# Nanobody variants against a stress responsive alpha-beta barrel domain protein

The target was a stress responsive alpha-beta barrel domain protein from Puniceicoccales.

Target sequence: MLVHTVLFWLNKDVDGPGQTDFRIALESLKSIETAEAVYIGVPAPTEERPVVDTSYDFALTCIFKSIADHDAYQDHPIHHQFLAENKEKFKRVKVFDAQ

Starting nanobody (sequential numbering, as for the target): EVQLQESGGGLVQAGGSLRLSCAASGSTSSIKIMGWYRQAPGKQREVVAVITRRGTPNYVDSVKGRFTISRDNAKNTVYLQMNSLKPEDTAVYYCNVLLESPLYEFEWGKGTLVTVSS

Predicted complex (target, then binder):
Amino acid sequence: MLVHTVLFWLNKDVDGPGQTDFRIALESLKSIETAEAVYIGVPAPTEERPVVDTSYDFALTCIFKSIADHDAYQDHPIHHQFLAENKEKFKRVKVFDAQ
Amino acid sequence: EVQLQESGGGLVQAGGSLRLSCAASGSTSSIKIMGWYRQAPGKQREVVAVITRRGTPNYVDSVKGRFTISRDNAKNTVYLQMNSLKPEDTAVYYCNVLLESPLYEFEWGKGTLVTVSS
């Protein structure tokens, strides 16, 4: 099982409607059937602690049965479209892949 | 730099076929994925199909079984064979490439119009 976590920092010129559009774009990734689960979130209002990083704008967590299913997800047309339409919004992106 | 040139659009009756081509020139060794998008009047541009460097195709559901994407790496050309065309396939079709780069660089063609009449 592979846990694929992506943190997005958006450019500061992305306004409220732009942030909403980005959330909708992330939700479209749920249609990619090779993922077991897709979760989208924002920094949660848990207790502030030095080890808690809340500086990102959105978190995407995907669960795959295998690396092959992850690779199929990466090559999917919907994923390609997500990148093509939204990459200019990225200030910073970090990816964590764990199994 | 990569430049893209589409061809093969036109007017066709419903049930007919068209073959689109898109030739890439320039720094083509950096091309990771080639694809086709379309934009119908009054709608947002949407992906139709993509194909990896190794030739693995992938399609959106609305075109599966009717459209076939292929690529010729020697010619740096991607094709879209469109069969059993429907009026709802009427759109400007755009070629697109994703380049190998740290920041997901894309290049777009100028588009070719496909009109499917009933």

All structures and effects on binding described here were computed, and none was tested experimentally.

## 1. I33->S and F106->Y

The first mutant, carrying I33->S and F106->Y, ranked far worse than the starting nanobody, which remained the working design. Binder I33 in CDR1 had rested against target H80, while F106 in CDR3 covered the target's helical residues H80, L83, A84 and K87. The mutant could not be placed reliably on the target. Both changes added a hydroxyl near H80, but their effects were inseparable.

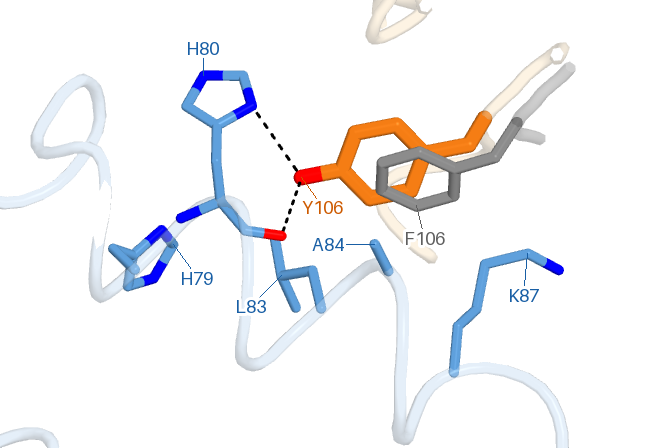
F106->Y near target H80, L83, A84 and K87, with the old side chain gray, the new one orange and target residues blue. These views use one predicted model apiece and draw its polar contacts as dashes; the discussion ignores those that don't recur across predictions.

## 2. I33->M

With I33->M alone, the nanobody was predicted to bind more tightly, and this mutant became the working design. Methionine kept the contact with target H80 and also reached D75, probably because its chain is longer and more flexible. Elsewhere, binder W108 gained a contact with target A84, and binder N96 lost its hydrogen bond to H80, which was evidently dispensable here.

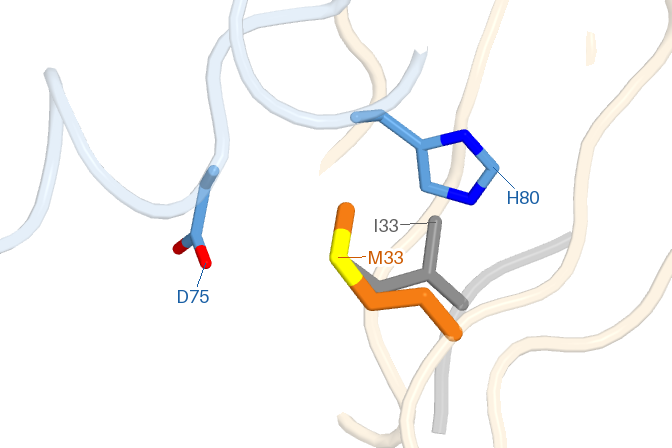
I33->M beside target D75 and H80.

## 3. F106->I

F106->I was computed to be strongly unfavorable and was discarded. In the working design, the binder's phenylalanine lay across target H80, L83 and A84; with isoleucine, no dependable binding arrangement emerged. Hydrophobicity alone therefore seemed insufficient, and the broad, flat ring probably mattered.

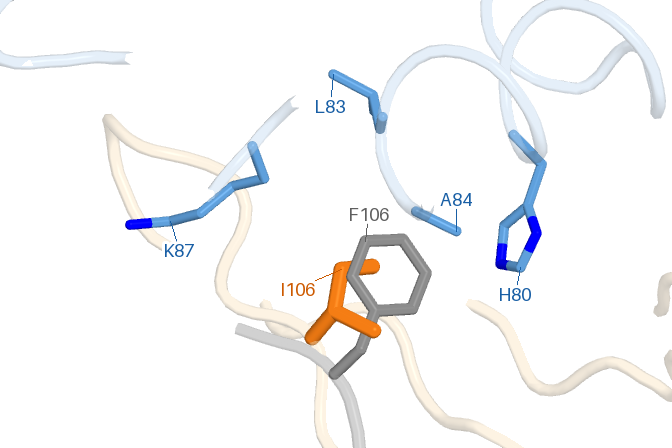
F106->I with target H80, L83, A84 and K87.

## 4. T52->Y and N96->T

Combining T52->Y with N96->T made the nanobody much less likely to bind, by the model, so neither was kept. Binder T52 in CDR2 had touched target D75, whereas N96 in CDR3 only grazed H80 and A84. The mutant's position on the target was uncertain. A bulky tyrosine may have crowded D75, although branching at binder position 96 could also have been responsible.

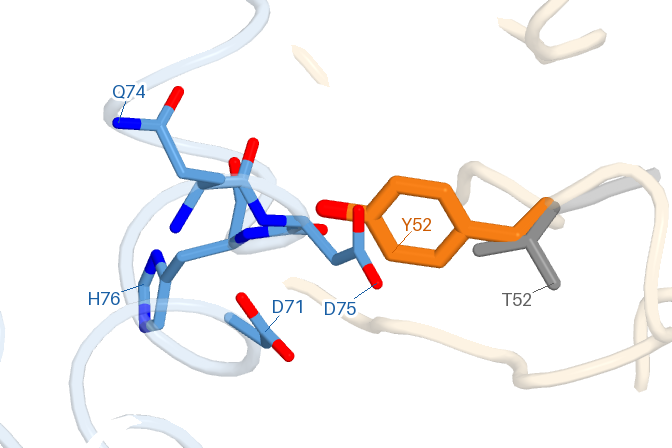
T52->Y laid onto the earlier design's pose, near target D71, Q74, D75 and H76.

## 5. M33->I and P57->A

The modelled interaction got weaker with M33->I and P57->A, and the working design was retained. The restored isoleucine touched target H80 but no longer reached D75. Neither proline nor alanine at binder position 57 in CDR2 contacted the target consistently. The result agreed with the advantage of methionine in mutant 2, though removing the proline may have contributed.

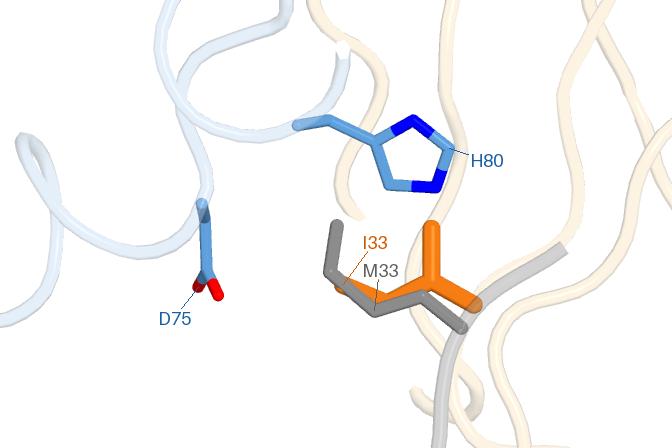
M33->I next to target D75 and H80.

## 6. T52->R and N96->P

The pair T52->R and N96->P ranked far worse and was dropped. Arginine could in principle have paired with target D75, which the binder's threonine had touched, but no trustworthy complex was obtained. Proline at position 96, previously at the fringe of target H80 and A84, removed a backbone hydrogen-bond donor and may have distorted the base of CDR3.

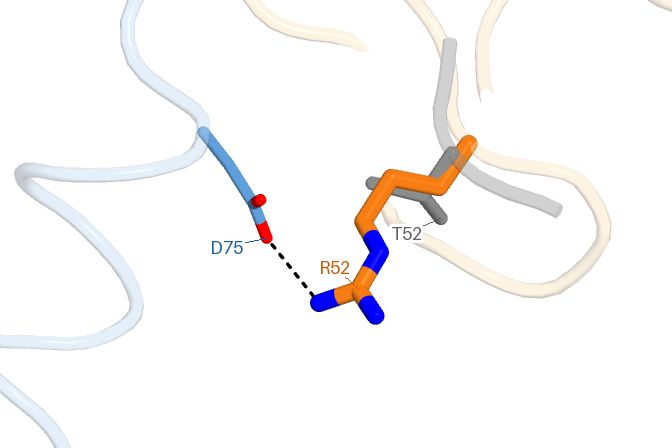
T52->R beside target D75.

## 7. N96->A and L103->I

A mutant with N96->A and L103->I was predicted to bind far more weakly and was set aside. Both binder residues had been peripheral in CDR3, with N96 brushing target H80 and A84, and L103 brushing K87 and K91. These faint contacts did not explain why the mutant lacked a well-defined placement. An effect on loop shape was possible.

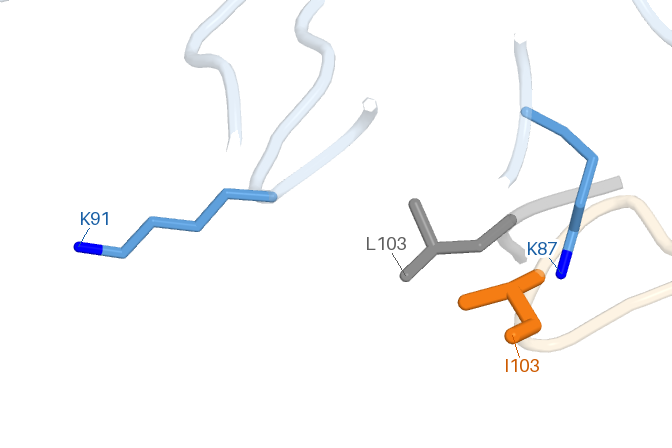
L103->I superimposed on the earlier design's pose, near target K87 and K91.

## 8. F106->K

By the model, F106->K left the nanobody much less likely to bind, and phenylalanine was retained. No reliable complex replaced the ring's contacts with target H80, L83 and A84. Lysine offered no flat face and introduced a positive charge near a largely nonpolar patch bordered by target K87, which probably made it a poor fit.

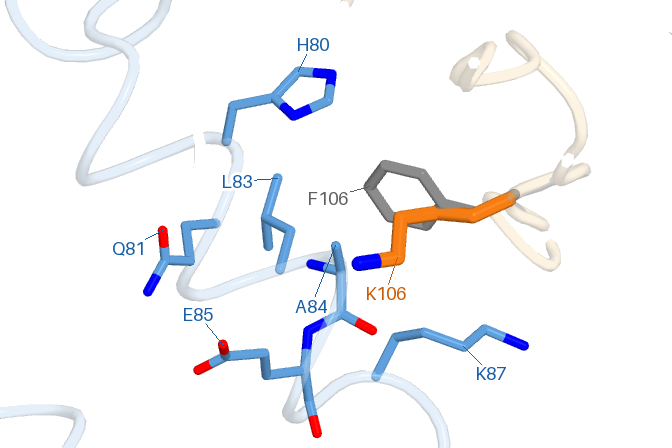
F106->K laid onto the earlier design's pose, with target H80, L83, A84, E85 and K87.

## 9. Y59->M and E105->D

Together, Y59->M and E105->D were computed to be favorable, and both entered the working design. Binder E105 in CDR3 had only skimmed target K87, whereas the aspartate formed a salt bridge with it. Binder Y59 in CDR2 had been marginally in contact with target P77, and methionine made no lasting contact. The shorter acid may have held its charge in a better position, although neither change was tested alone.

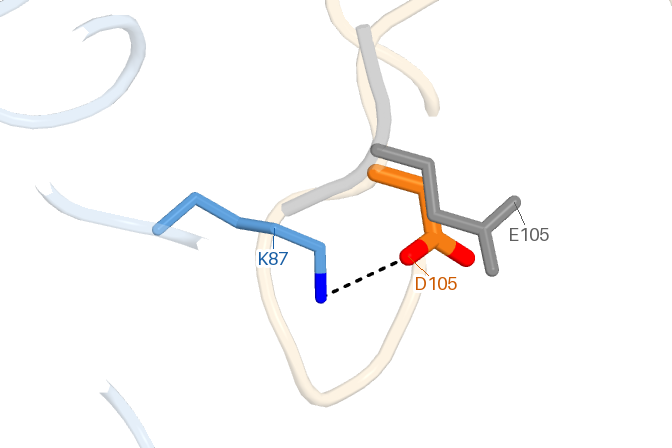
E105->D beside target K87.

## 10. V50->W and Y104->I

V50->W with Y104->I made the modelled interaction much weaker and was not carried forward. Binder V50 in CDR2 had nestled against target P77 and H80. Binder Y104 in CDR3 had covered a hydrophobic patch comprising helical L83, loop residue F90 and strand residue V93 of the target. The mutant's placement was unresolved, possibly because tryptophan crowded the helix or isoleucine covered too little of the patch.

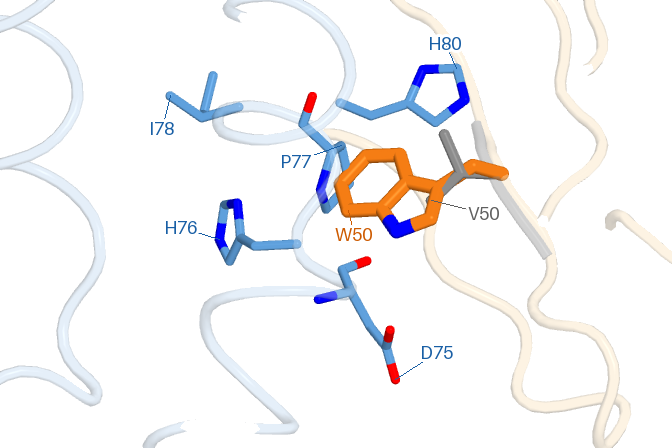
V50->W superimposed on the earlier design's pose, near target D75, H76, P77, I78 and H80.

## 11. D105->F and F106->V

The mutant bearing D105->F and F106->V ranked far worse, leaving the working design unchanged. It removed both the acid paired with target K87 and the ring lying over H80, L83 and A84, and it yielded no convincing complex. Moving the phenylalanine one position earlier in the binder apparently did not compensate.

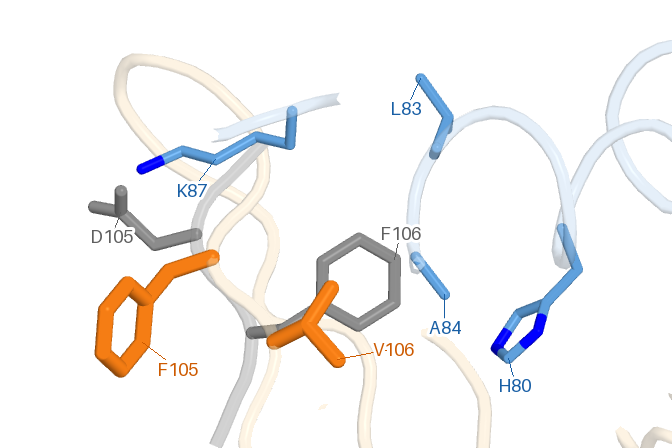
F106->V and D105->F with target H80, L83, A84 and K87.

## 12. F106->W

On its own, F106->W was predicted to make binding far weaker and was rejected. Tryptophan preserved an aromatic side chain where phenylalanine had met target H80, L83 and A84, yet the nanobody could not be positioned with certainty. Alongside the isoleucine and lysine mutants, this suggested that the site required a particular size and shape as well as nonpolar character.

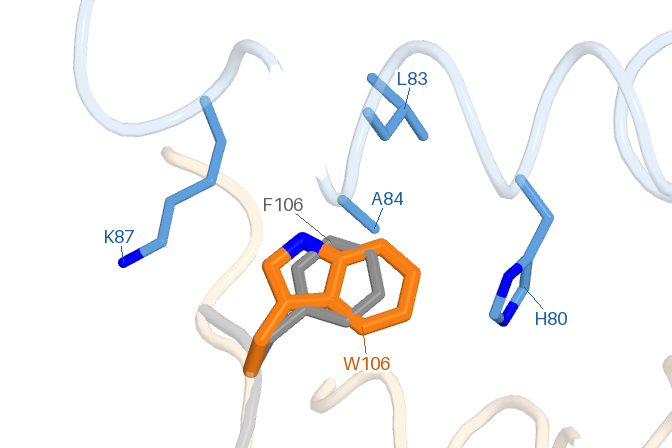
F106->W near target H80, L83, A84 and K87.

## 13. V50->A and Y104->R

The changes V50->A and Y104->R proved strongly unfavorable in the computation, and neither was adopted. No reliable binding mode was found. Alanine offered less surface to target P77 and H80 than valine had, while arginine put a charge where tyrosine had covered target L83, F90 and V93. Either could have undermined the hydrophobic fit.

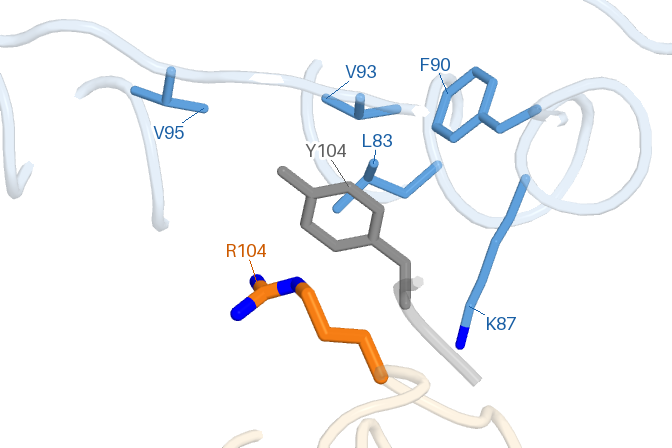
Y104->R with target L83, K87, F90, V93 and V95.

## 14. D105->V and F106->R

With D105->V and F106->R, the model judged binding much less likely, and the working design stood. The binder lost its salt-bridge partner for target K87 and its ring over H80, L83 and A84, and its placement became uncertain. Repulsion between the new arginine and K87 may have compounded these losses.

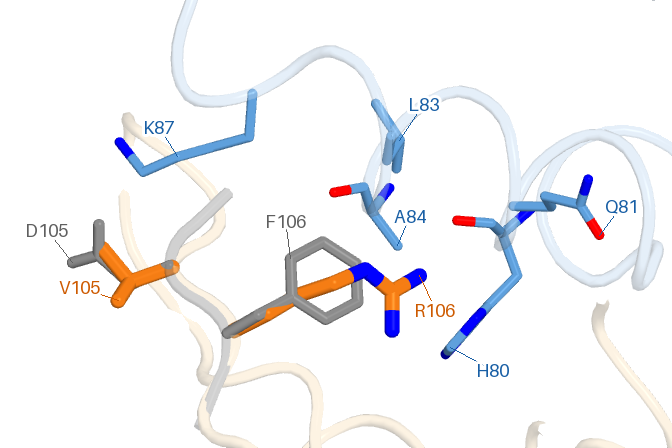
F106->R and D105->V laid onto the earlier design's pose, near target H80, Q81, L83, A84 and K87.

## 15. M33->L and T52->K

Introducing M33->L and T52->K gave a mutant that ranked far worse and was discarded. Leucine, like isoleucine before it, touched target H80 without reaching D75. Lysine kept the threonine's contact with D75 and added a salt bridge to it, so a new charge pair did not guarantee improvement. The lost methionine contact or the cost of confining a long, charged side chain may have outweighed it.

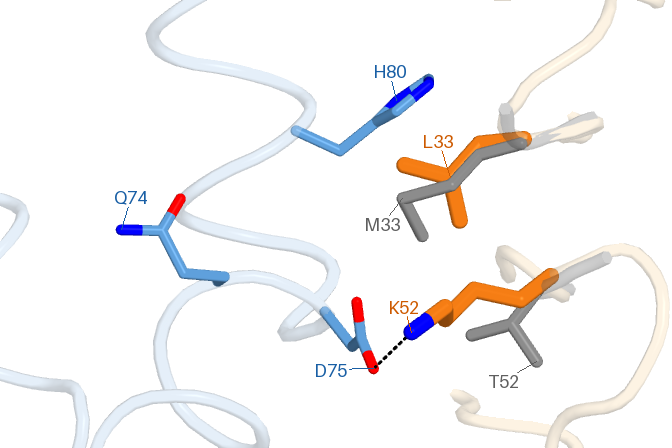
M33->L and T52->K beside target Q74, D75 and H80.

## 16. L103->Q and Y104->F

The modelled interaction got stronger with L103->Q and Y104->F, and both were kept. Binder L103 had lightly touched target K87, K91, R92 and V93, while glutamine grazed only K87. Phenylalanine retained the tyrosine's contacts with target L83 and F90 but lost V93. The contacts, having only diminished, did not explain the gain. Removing a hydroxyl from a hydrophobic patch, or placing a polar residue at its edge, may have helped.

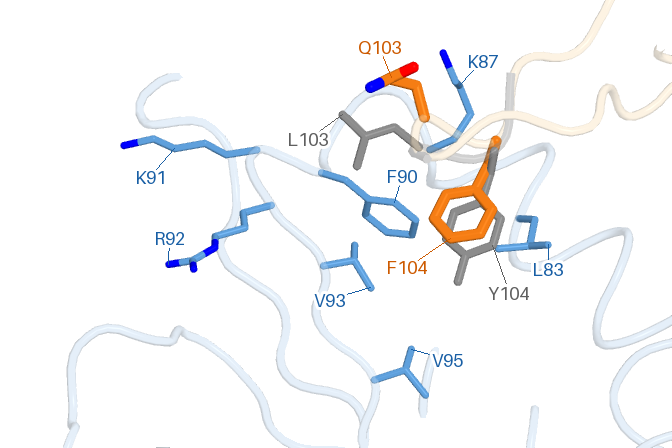
Y104->F and L103->Q with target L83, K87, F90, K91, R92, V93 and V95.

## Final design and target preferences

Mutant 16 was the best design overall, carrying I33->M, Y59->M, L103->Q, Y104->F and E105->D. It ranked far better than the starting nanobody, although its predicted interface was only moderately certain.

Final sequence: EVQLQESGGGLVQAGGSLRLSCAASGSTSSIKMMGWYRQAPGKQREVVAVITRRGTPNMVDSVKGRFTISRDNAKNTVYLQMNSLKPEDTAVYYCNVLLESPQFDFEWGKGTLVTVSS

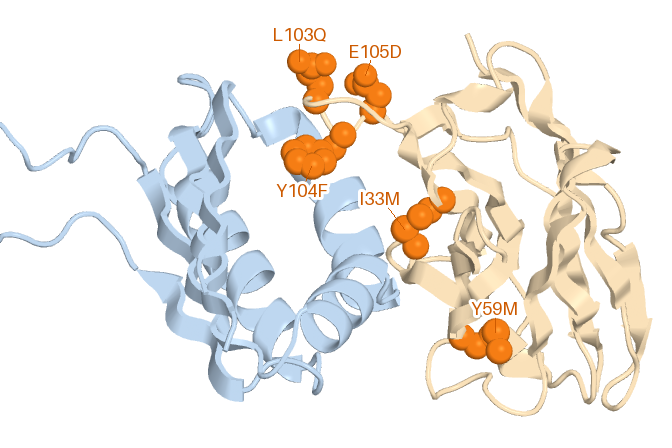
The final complex, with the target pale blue, the binder pale orange and side chains that differ from the start as orange spheres.

The predictions favored close, mostly nonpolar coverage of the target's helical surface from D75 to K87. Binder framework residues Y37 and V47 hydrogen-bonded in the H80 and Q81 region, V47, V60 and CDR2 residue N58 lay against target P77, N58 also bonded to the D75 backbone, and W108 touched A84. None of these binder residues was varied.

The clearest preferences, supported by single changes, were for a flexible methionine at binder position 33, spanning target D75 and H80, and phenylalanine at 106, over H80, L83 and A84. Paired changes also favored an aromatic ring at 104 against target L83 and F90, and a short acid at 105 facing K87. They further supported keeping the compact binder residues V50 and T52, as well as N96, though its role remained unexplained.

By the same predictions, the changes to avoid were smaller, larger or charged replacements for binder F106 and, less certainly, loss of the ring at 104 or the acid at 105, resizing V50, and long or bulky side chains at 52, even those able to pair with target D75.